# Mutating a nanobody against the thioesterase PaaD

Target, the phenylacetic acid degradation protein PaaD from Nitriliruptoria: MDTPPPIESRPTFPDDLADVRADLHELFVATPMYATMGISLDRWGPGWAQLSMAPTAATGNLAGSVHGGAAFTLADAAFEVACNSWGRLAVALETTCHYHRPLEIGRVARADGWEVSRGGRTATYRLQVTDDDGTVLISYLALAYRTSRYHVDVDRLPEGWG

Starting nanobody: EVQLLESGGGEVQPGGSLRLSCAASGFTVSDSLTSWYRQAPGKQREWVSVISREGVISYAESVKGRFTISRDNAKNTLYLQMSSLRAEDTAVYYCAKRDIYGGVIKKKYWGQGTLVTVKP

Co-folded model of the target and the binder:
């Protein structure tokens, strides 16, 4: 489960939940941290998300490279969308981030996150951040806590959803 | 009573421009998350753009670079400036506001809609 599943195999929202998807989309794209960091939400569905960022010089570390915190933020944003994508409020319990190669200022980095397992209270996500050539820059594993709260009225969600 | 009234729709040639307005009453536009949606004939309503309380703006990929959302707090009005219009932009355009309580999306209020027709 170390590689992203093909996009065509990933879950999608059924037509009768299109309004729920639209409400969640507005929530995600209005997140102030994404605007601050220049993060774009490219695609997403139930349990998965793809985001991108071209880091600016403002994200530099003491050595002039892209700060590890900026790289982490991109991966964590993909995790945030993926784990909240079902409409249930989920928060991070634990994350592990491995920095294989630095991100480059002005070069697009792409985060791809997908659900590995989902239970009643917890769910596990894997994420990769890649450059334009597909080189893996970051590996990221996250454990989410699935709260009893929802981003939308729960009666808008069918039985067995998420 | 929350009310939203769209105006500014009409017929336009491809490449043309229109400015839609959404006059709001019963709430303050800058205190809410407000958005534009559109519904083409025979299709589901789709999201177009949003502006948050904090001023965070986002657009659907199909309209980026062509549409601009804005608001005028003194007039309590939301706007959508549409440019470089294409036939696929033909739709009824709706403005919307949503209530969020404790981080939960509760109720969305809709206007009646305004028709934009881009001639083939």
């Amino acid at each position: 489960m170390d590689t992203p599943p093909p996009i065509e195999s990933r879950p999608t929202f059924p037509d009768d939940l299109a309004d729920v998807r639209a409400d969640l989309h507005e929530l995600f794209v209005a997140t102030p941290m994404y605007a601050t960091m220049g993060i774009s939400l490219d695609r997403w569905g139930p349990g998965w998300a793809q985001l991108s960022m071209a880091p600016t010089a403002a994200t530099g570390n003491l050595a002039g490279s892209v700060h590890g915190g900026a790289a982490f933020t991109l991966a964590d944003a993909a995790f945030e969308v993926a784990c909240n994508s079902w409409g249930r409020l989920a928060v991070a319990l634990e994350t592990t981030c491995h920095y294989h190669r630095p991100l480059e200022i002005g070069r697009v980095a792409r985060a791809d996150g997908w659900e590995v397992s989902r239970g009643g209270r917890t769910a596990t996500y894997r994420l990769q951040v890649t450059d334009d050539d597909g080189t893996v820059l970051i590996s990221y594993l996250a454990l989410a806590y699935r709260t009893s709260r929802y981003h939308v009225d729960v009666d808008r969600l069918p039985e067995g959803w998420g | 009573e929350v009310q939203l009234l769209e105006s500014g729709g009409g017929e336009v040639q491809p490449g043309g421009s229109l400015r839609l307005s959404c006059a709001a009453s019963g709430f303050t536009v800058s205190d809410s998350l407000t958005s534009w949606y559109r519904q083409a004939p025979g299709k589901q309503r789709e999201w177009v753009s949003v502006i948050s309380r904090e001023g965070v703006i986002s657009y659907a990929e199909s309209v980026k670079g062509r549409f601009t959302i804005s608001r005028d707090n003194a007039k309590n009005t939301l706007y959508l400036q549409m440019s470089s219009l294409r036939a696929e932009d033909t739709a009824v355009y709706y403005c919307a506001k949503r209530d969020i309580y404790g981080g939960v999306i509760k109720k969305k209020y809709w206007g009646q809609g305004t028709l934009v027709t881009v001639k083939p």

The site centers on a target helix that runs from acidic Asp19, Asp23 and Glu26 to nonpolar Val29 and Ala30. The nanobody surrounds Glu26, with hydrogen bonds from Ser35 and Tyr37 and salt bridges from Arg98 and Lys108. CDR2 covers the helix's nonpolar end, while Ile105 in CDR3 pairs backbones with His151 in a target loop.

Numbering is sequential along each chain, not by an antibody scheme. Structures and outcomes alike come from predicting the complex and scoring its interface, and none has been confirmed experimentally.

## Gly103→Ile

Gly103 in the binder's CDR3 only grazes target His151. Isoleucine here is predicted to be neutral, so glycine stays. Ile103 rests against target Leu89 and hydrogen-bonds through its backbone to His151, suggesting room for a side chain but little reward for this one.

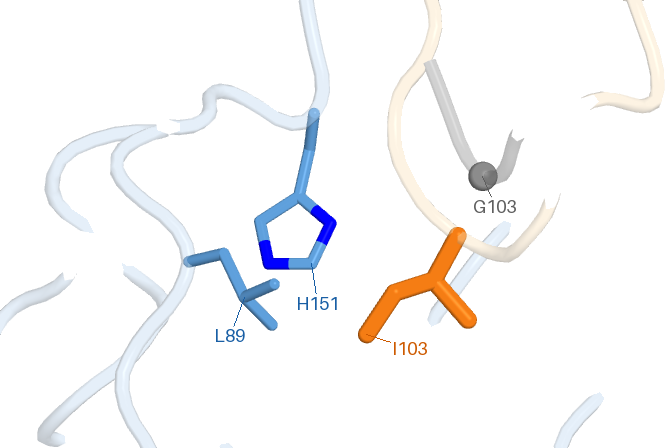
Gly103→Ile beside target Leu89 and His151, with the old residue in gray, the new in orange and the target's in blue. The close-ups each come from a single predicted structure, whose polar contacts are dashed; the discussion ignores those that don't recur across predictions.

## Leu33→Lys

Leu33 in CDR1 lies against target Glu26. The mutation is computed to be strongly unfavorable and is dropped. No reliable pose emerges, so lysine's contacts are unknown. Despite the nearby acid, it may lose nonpolar packing while crowding another positive charge toward binder Arg98 and Lys108.

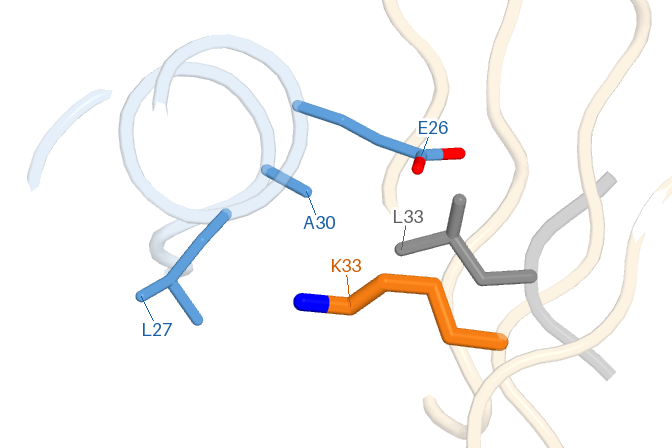
Leu33→Lys with target Glu26, Leu27 and Ala30.

## Ser58→Tyr

Ser58 in CDR2 touches target Val29. Tyrosine is expected to hurt badly, and serine is retained. The complex again cannot be modelled with confidence; perhaps an aromatic ring does not fit so close to the helix.

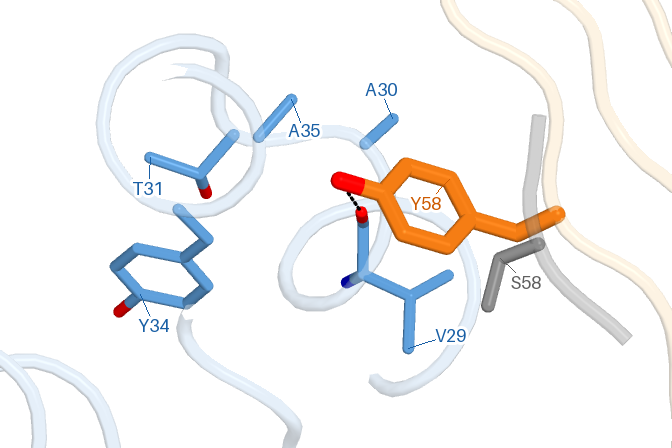
Ser58→Tyr with target Val29, Ala30, Thr31, Tyr34 and Ala35.

## Val56→Tyr

Val56 in CDR2 nestles among target Ala30, Pro32 and Ala35. The tyrosine variant is inferior by the score and is set aside. Of those partners it keeps only Pro32, and binder Gln44 and Val104 lose target Asp15 and Tyr150, respectively. The ring is probably too large for the space valine occupies.

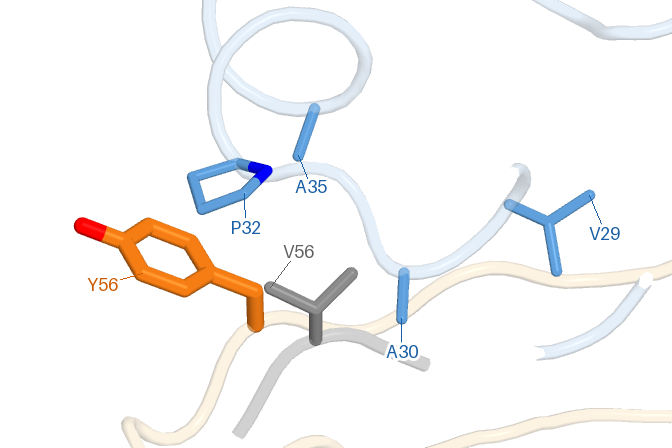
Val56→Tyr with target Val29, Ala30, Pro32 and Ala35.

## Ile100→Tyr

Ile100 in CDR3 has no persistent contact with the target. The mutation is predicted to be beneficial and is carried forward. Tyr100 finds no steady partner in this model either, and binder Val104 loses its packing with target Tyr150, so the contacts do not explain the gain.

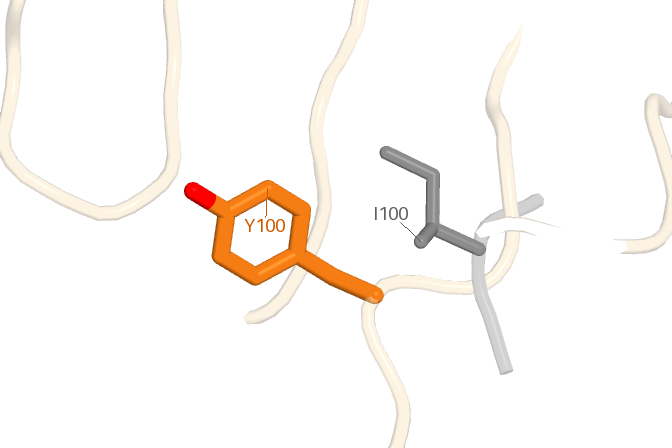
Ile100→Tyr, with no target residue close enough to draw.

## Val56→Asn

With Tyr100 in place, this trial returns to the binder valine that meets target Ala30, Pro32 and Ala35. Asparagine is predicted to boost binding greatly and joins the best design so far.

Asn56 hydrogen-bonds to the backbone of target Val29, Thr31 and Ala35 while packing against Val29 and Ala35. Where a helix ends, backbone groups often lack partners, and a compact amide likely satisfies them as neither valine nor bulky tyrosine can.

The surrounding interface also adjusts. Binder Leu33 reaches target Ala30, and binder Trp47 trades Val29 for Ala22 and a hydrogen bond to Glu26. Binder Tyr37 and Gln44 lose hydrogen bonds to target Asp23 and Asp15, respectively.

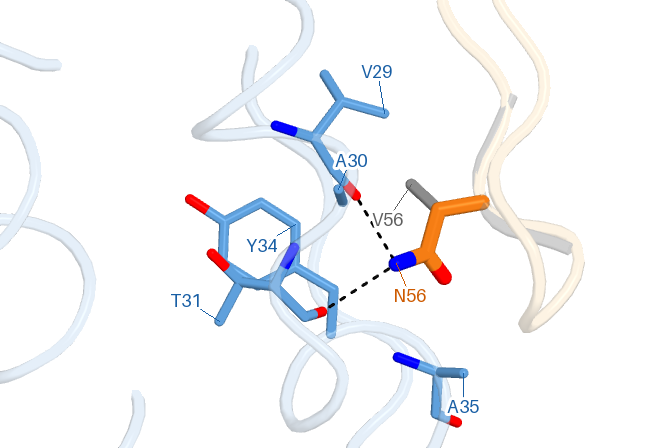
Val56→Asn with target Val29, Ala30, Thr31, Tyr34 and Ala35, the old binder superimposed on the new pose.

## Gly103→Asp

In the best design so far, Gly103 makes a backbone hydrogen bond to target His151. Aspartate is predicted to be highly deleterious and is not kept. It forms a salt bridge with target Arg149, but binder Ser52 and Tyr100 lose the contacts they have by now acquired with target Ala30 and Leu27. The ion pair apparently cannot repay a poorer fit along the helix.

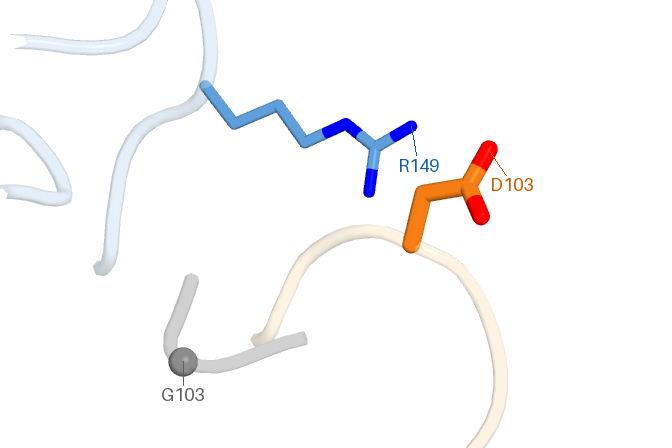
Gly103→Asp with target Arg149, the old binder superimposed on the new pose.

## Arg98→Met

Arg98 in CDR3 leans on target Asp23 and forms salt bridges with it and Glu26. Methionine is computed to be favorable and is retained alongside Asn56 and Tyr100.

Met98 packs against both acids. Binder Lys108 regains a salt bridge to Glu26, which had lapsed, and no longer sits near the positive charge of target Arg156. Plausibly one well-placed cation suffices here, with methionine supplying packing without competing for the acids.

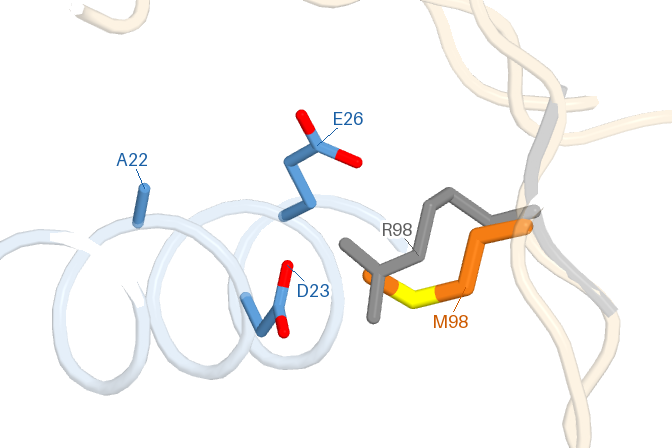
Arg98→Met with target Ala22, Asp23 and Glu26.

## Ser52→Trp

Ser52 in CDR2 sits against target Ala30. Tryptophan is predicted to diminish binding sharply, so serine stays. Trp52 still touches Ala30 and adds a hydrogen bond to its backbone, but binder Glu54 loses target Pro32. The indole may disturb how CDR2 sits, though these modest changes hardly explain so large a penalty.

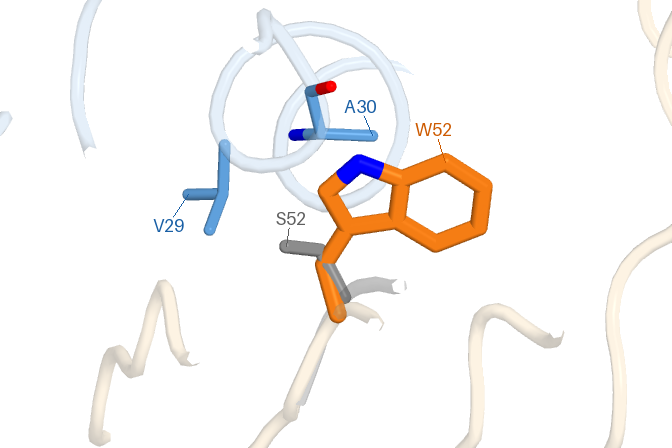
Ser52→Trp with target Val29 and Ala30.

## Lys108→Gly

Lys108 in CDR3 pairs with both Asp23 and Glu26 on the target. The glycine variant is far inferior by the score and is discarded. Its placement is too uncertain to interpret. With Arg98 already replaced, the mutation removes the remaining salt-bridge partner of these acids, and it may also loosen the loop.

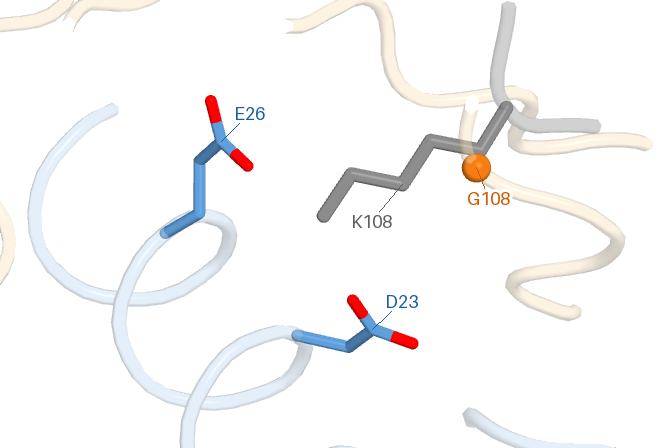
Lys108→Gly with target Asp23 and Glu26.

## Gly102→Tyr

Gly102 in CDR3 just brushes target Leu89 and Arg149. Tyrosine is expected neither to help nor to hurt, and is not adopted. Its contact with both remains marginal, although binder Gln44 recovers its hydrogen bond to the backbone of target Asp15. The ring probably faces mostly solvent.

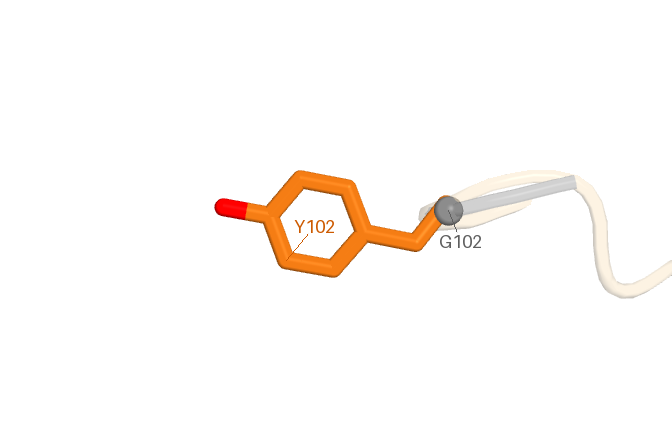
Gly102→Tyr, with no target residue near enough to be shown.

## Asn56→Arg

Binder Asn56 engages the backbone of target Val29, Thr31 and Ala35. Arginine is computed to be unfavorable, leaving asparagine in place. Arg56 stretches past Ala35 to touch target Gly38 and hydrogen-bond to the Ile39 backbone, while binder Ser58 loses target Val29. It seems to overshoot the helix end, supporting the impression from tyrosine that this position suits a short side chain.

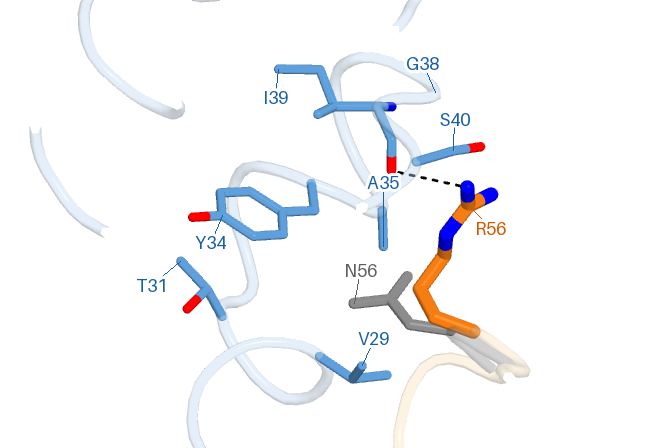
Asn56→Arg with target Val29, Thr31, Ala35, Gly38 and Ile39.

## Gly103→Asp with Met98 present

Binder Gly103, still hydrogen-bonded through its backbone to target His151, now receives aspartate in the Met98 background. The mutation is again expected to hurt severely and is rejected. This time Asp103 keeps the backbone bond and packs against His151, without the Arg149 salt bridge, while binder Ser58 loses target Val29.

The two aspartate models share no obvious structural fault. Since isoleucine is tolerated in the starting design, charge is a likelier cause than size, perhaps through desolvation or repulsion from the acidic site.

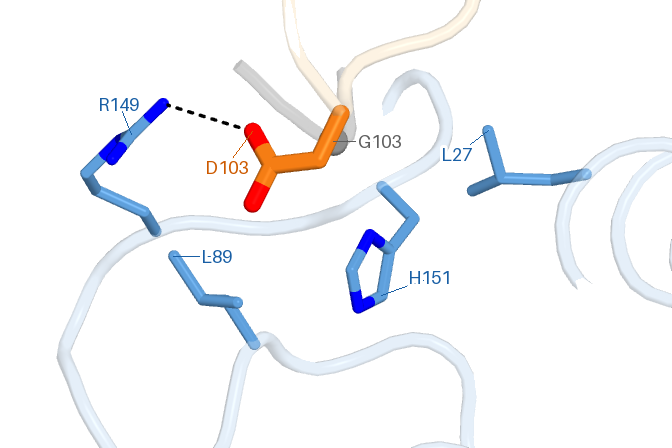
Gly103→Asp with target Leu27, Leu89, Arg149 and His151.

## Ser52→Glu

This trial puts an acid where binder Ser52 meets target Ala30. It is predicted to be strongly deleterious and is not carried forward. The nanobody adopts a different pose, in which Glu52 forms a salt bridge with target Arg121, hydrogen-bonds to Tyr145 and Ser148, and touches Thr147. A carboxylate probably fits poorly against Ala30, and the new contacts reflect displacement from the original fit.

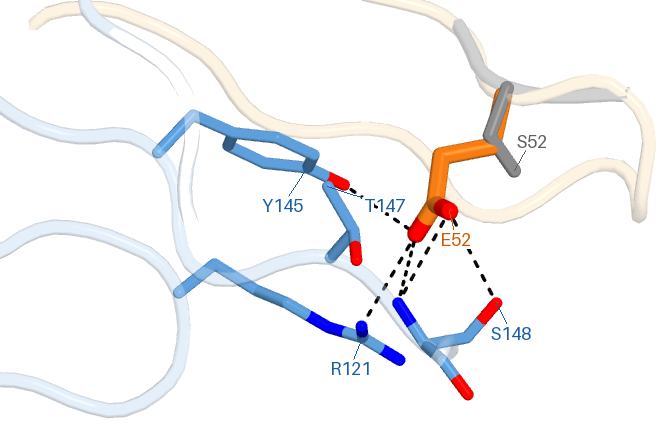
Ser52→Glu with target Arg121, Tyr145, Thr147 and Ser148, the old binder superimposed on the new pose.

## Ser52→Asp

A shorter acid now replaces the same binder serine beside target Ala30. It too is computed to be very unfavorable, and serine remains. Asp52 packs against and hydrogen-bonds to target Tyr145, while binder Leu33 and Val50 lose target Ala30 and Val29, respectively. Taken with tryptophan and glutamate, this suggests that the position needs to be both small and uncharged.

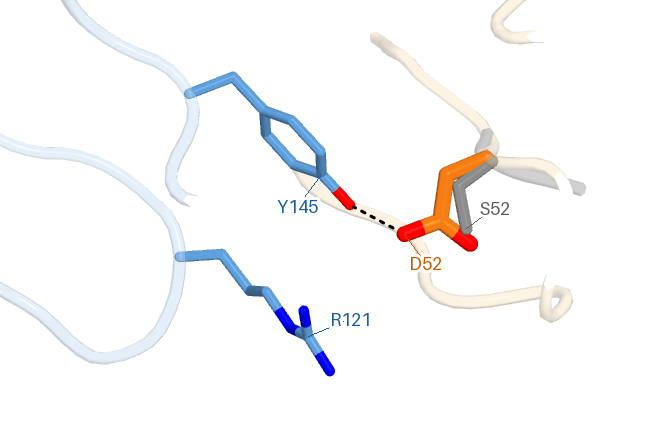
Ser52→Asp with target Arg121 and Tyr145, the old binder superimposed on the new pose.

## Val56→Asn/Arg98→Met/Ile100→Tyr

The best design overall: EVQLLESGGGEVQPGGSLRLSCAASGFTVSDSLTSWYRQAPGKQREWVSVISREGNISYAESVKGRFTISRDNAKNTLYLQMSSLRAEDTAVYYCAKMDYYGGVIKKKYWGQGTLVTVKP

This design is far superior to the starting nanobody by the score, and its interface is predicted with confidence.

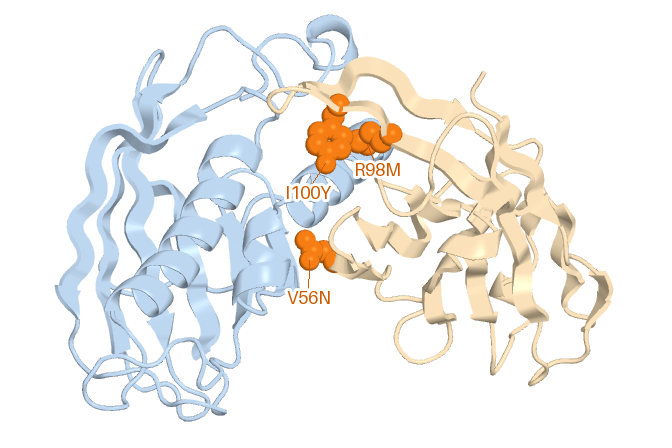
The final complex, with the target in pale blue, the binder in pale orange and the Asn56, Met98 and Tyr100 side chains as orange spheres.

## What PaaD wants from a binder

The predictions favor enclosing target Glu26 with hydrogen bonds from binder Ser35, Tyr37 and Trp47 and nonpolar packing from Leu33, Val50 and Met98. They favor lysine at binder position 108 to pair with target Asp23 and Glu26, with methionine preferred over arginine at 98.

At the helix end, the largest predicted gain comes from a short amide at binder position 56 that can hydrogen-bond to the target backbone, flanked by small, neutral residues at 52 and 58. In CDR3, Gly103 and Ile105 hold target His151 through their backbones. Tyrosine is favored at 100 and ends up against target Leu27, though its benefit appears before that contact does.

The predictions disfavor lysine at binder position 33, large side chains at 52, 56 and 58, acids at 52 and 103, and glycine at 108. A new salt bridge or hydrogen bond appears to be worth little if the nanobody loses its close fit along the helix.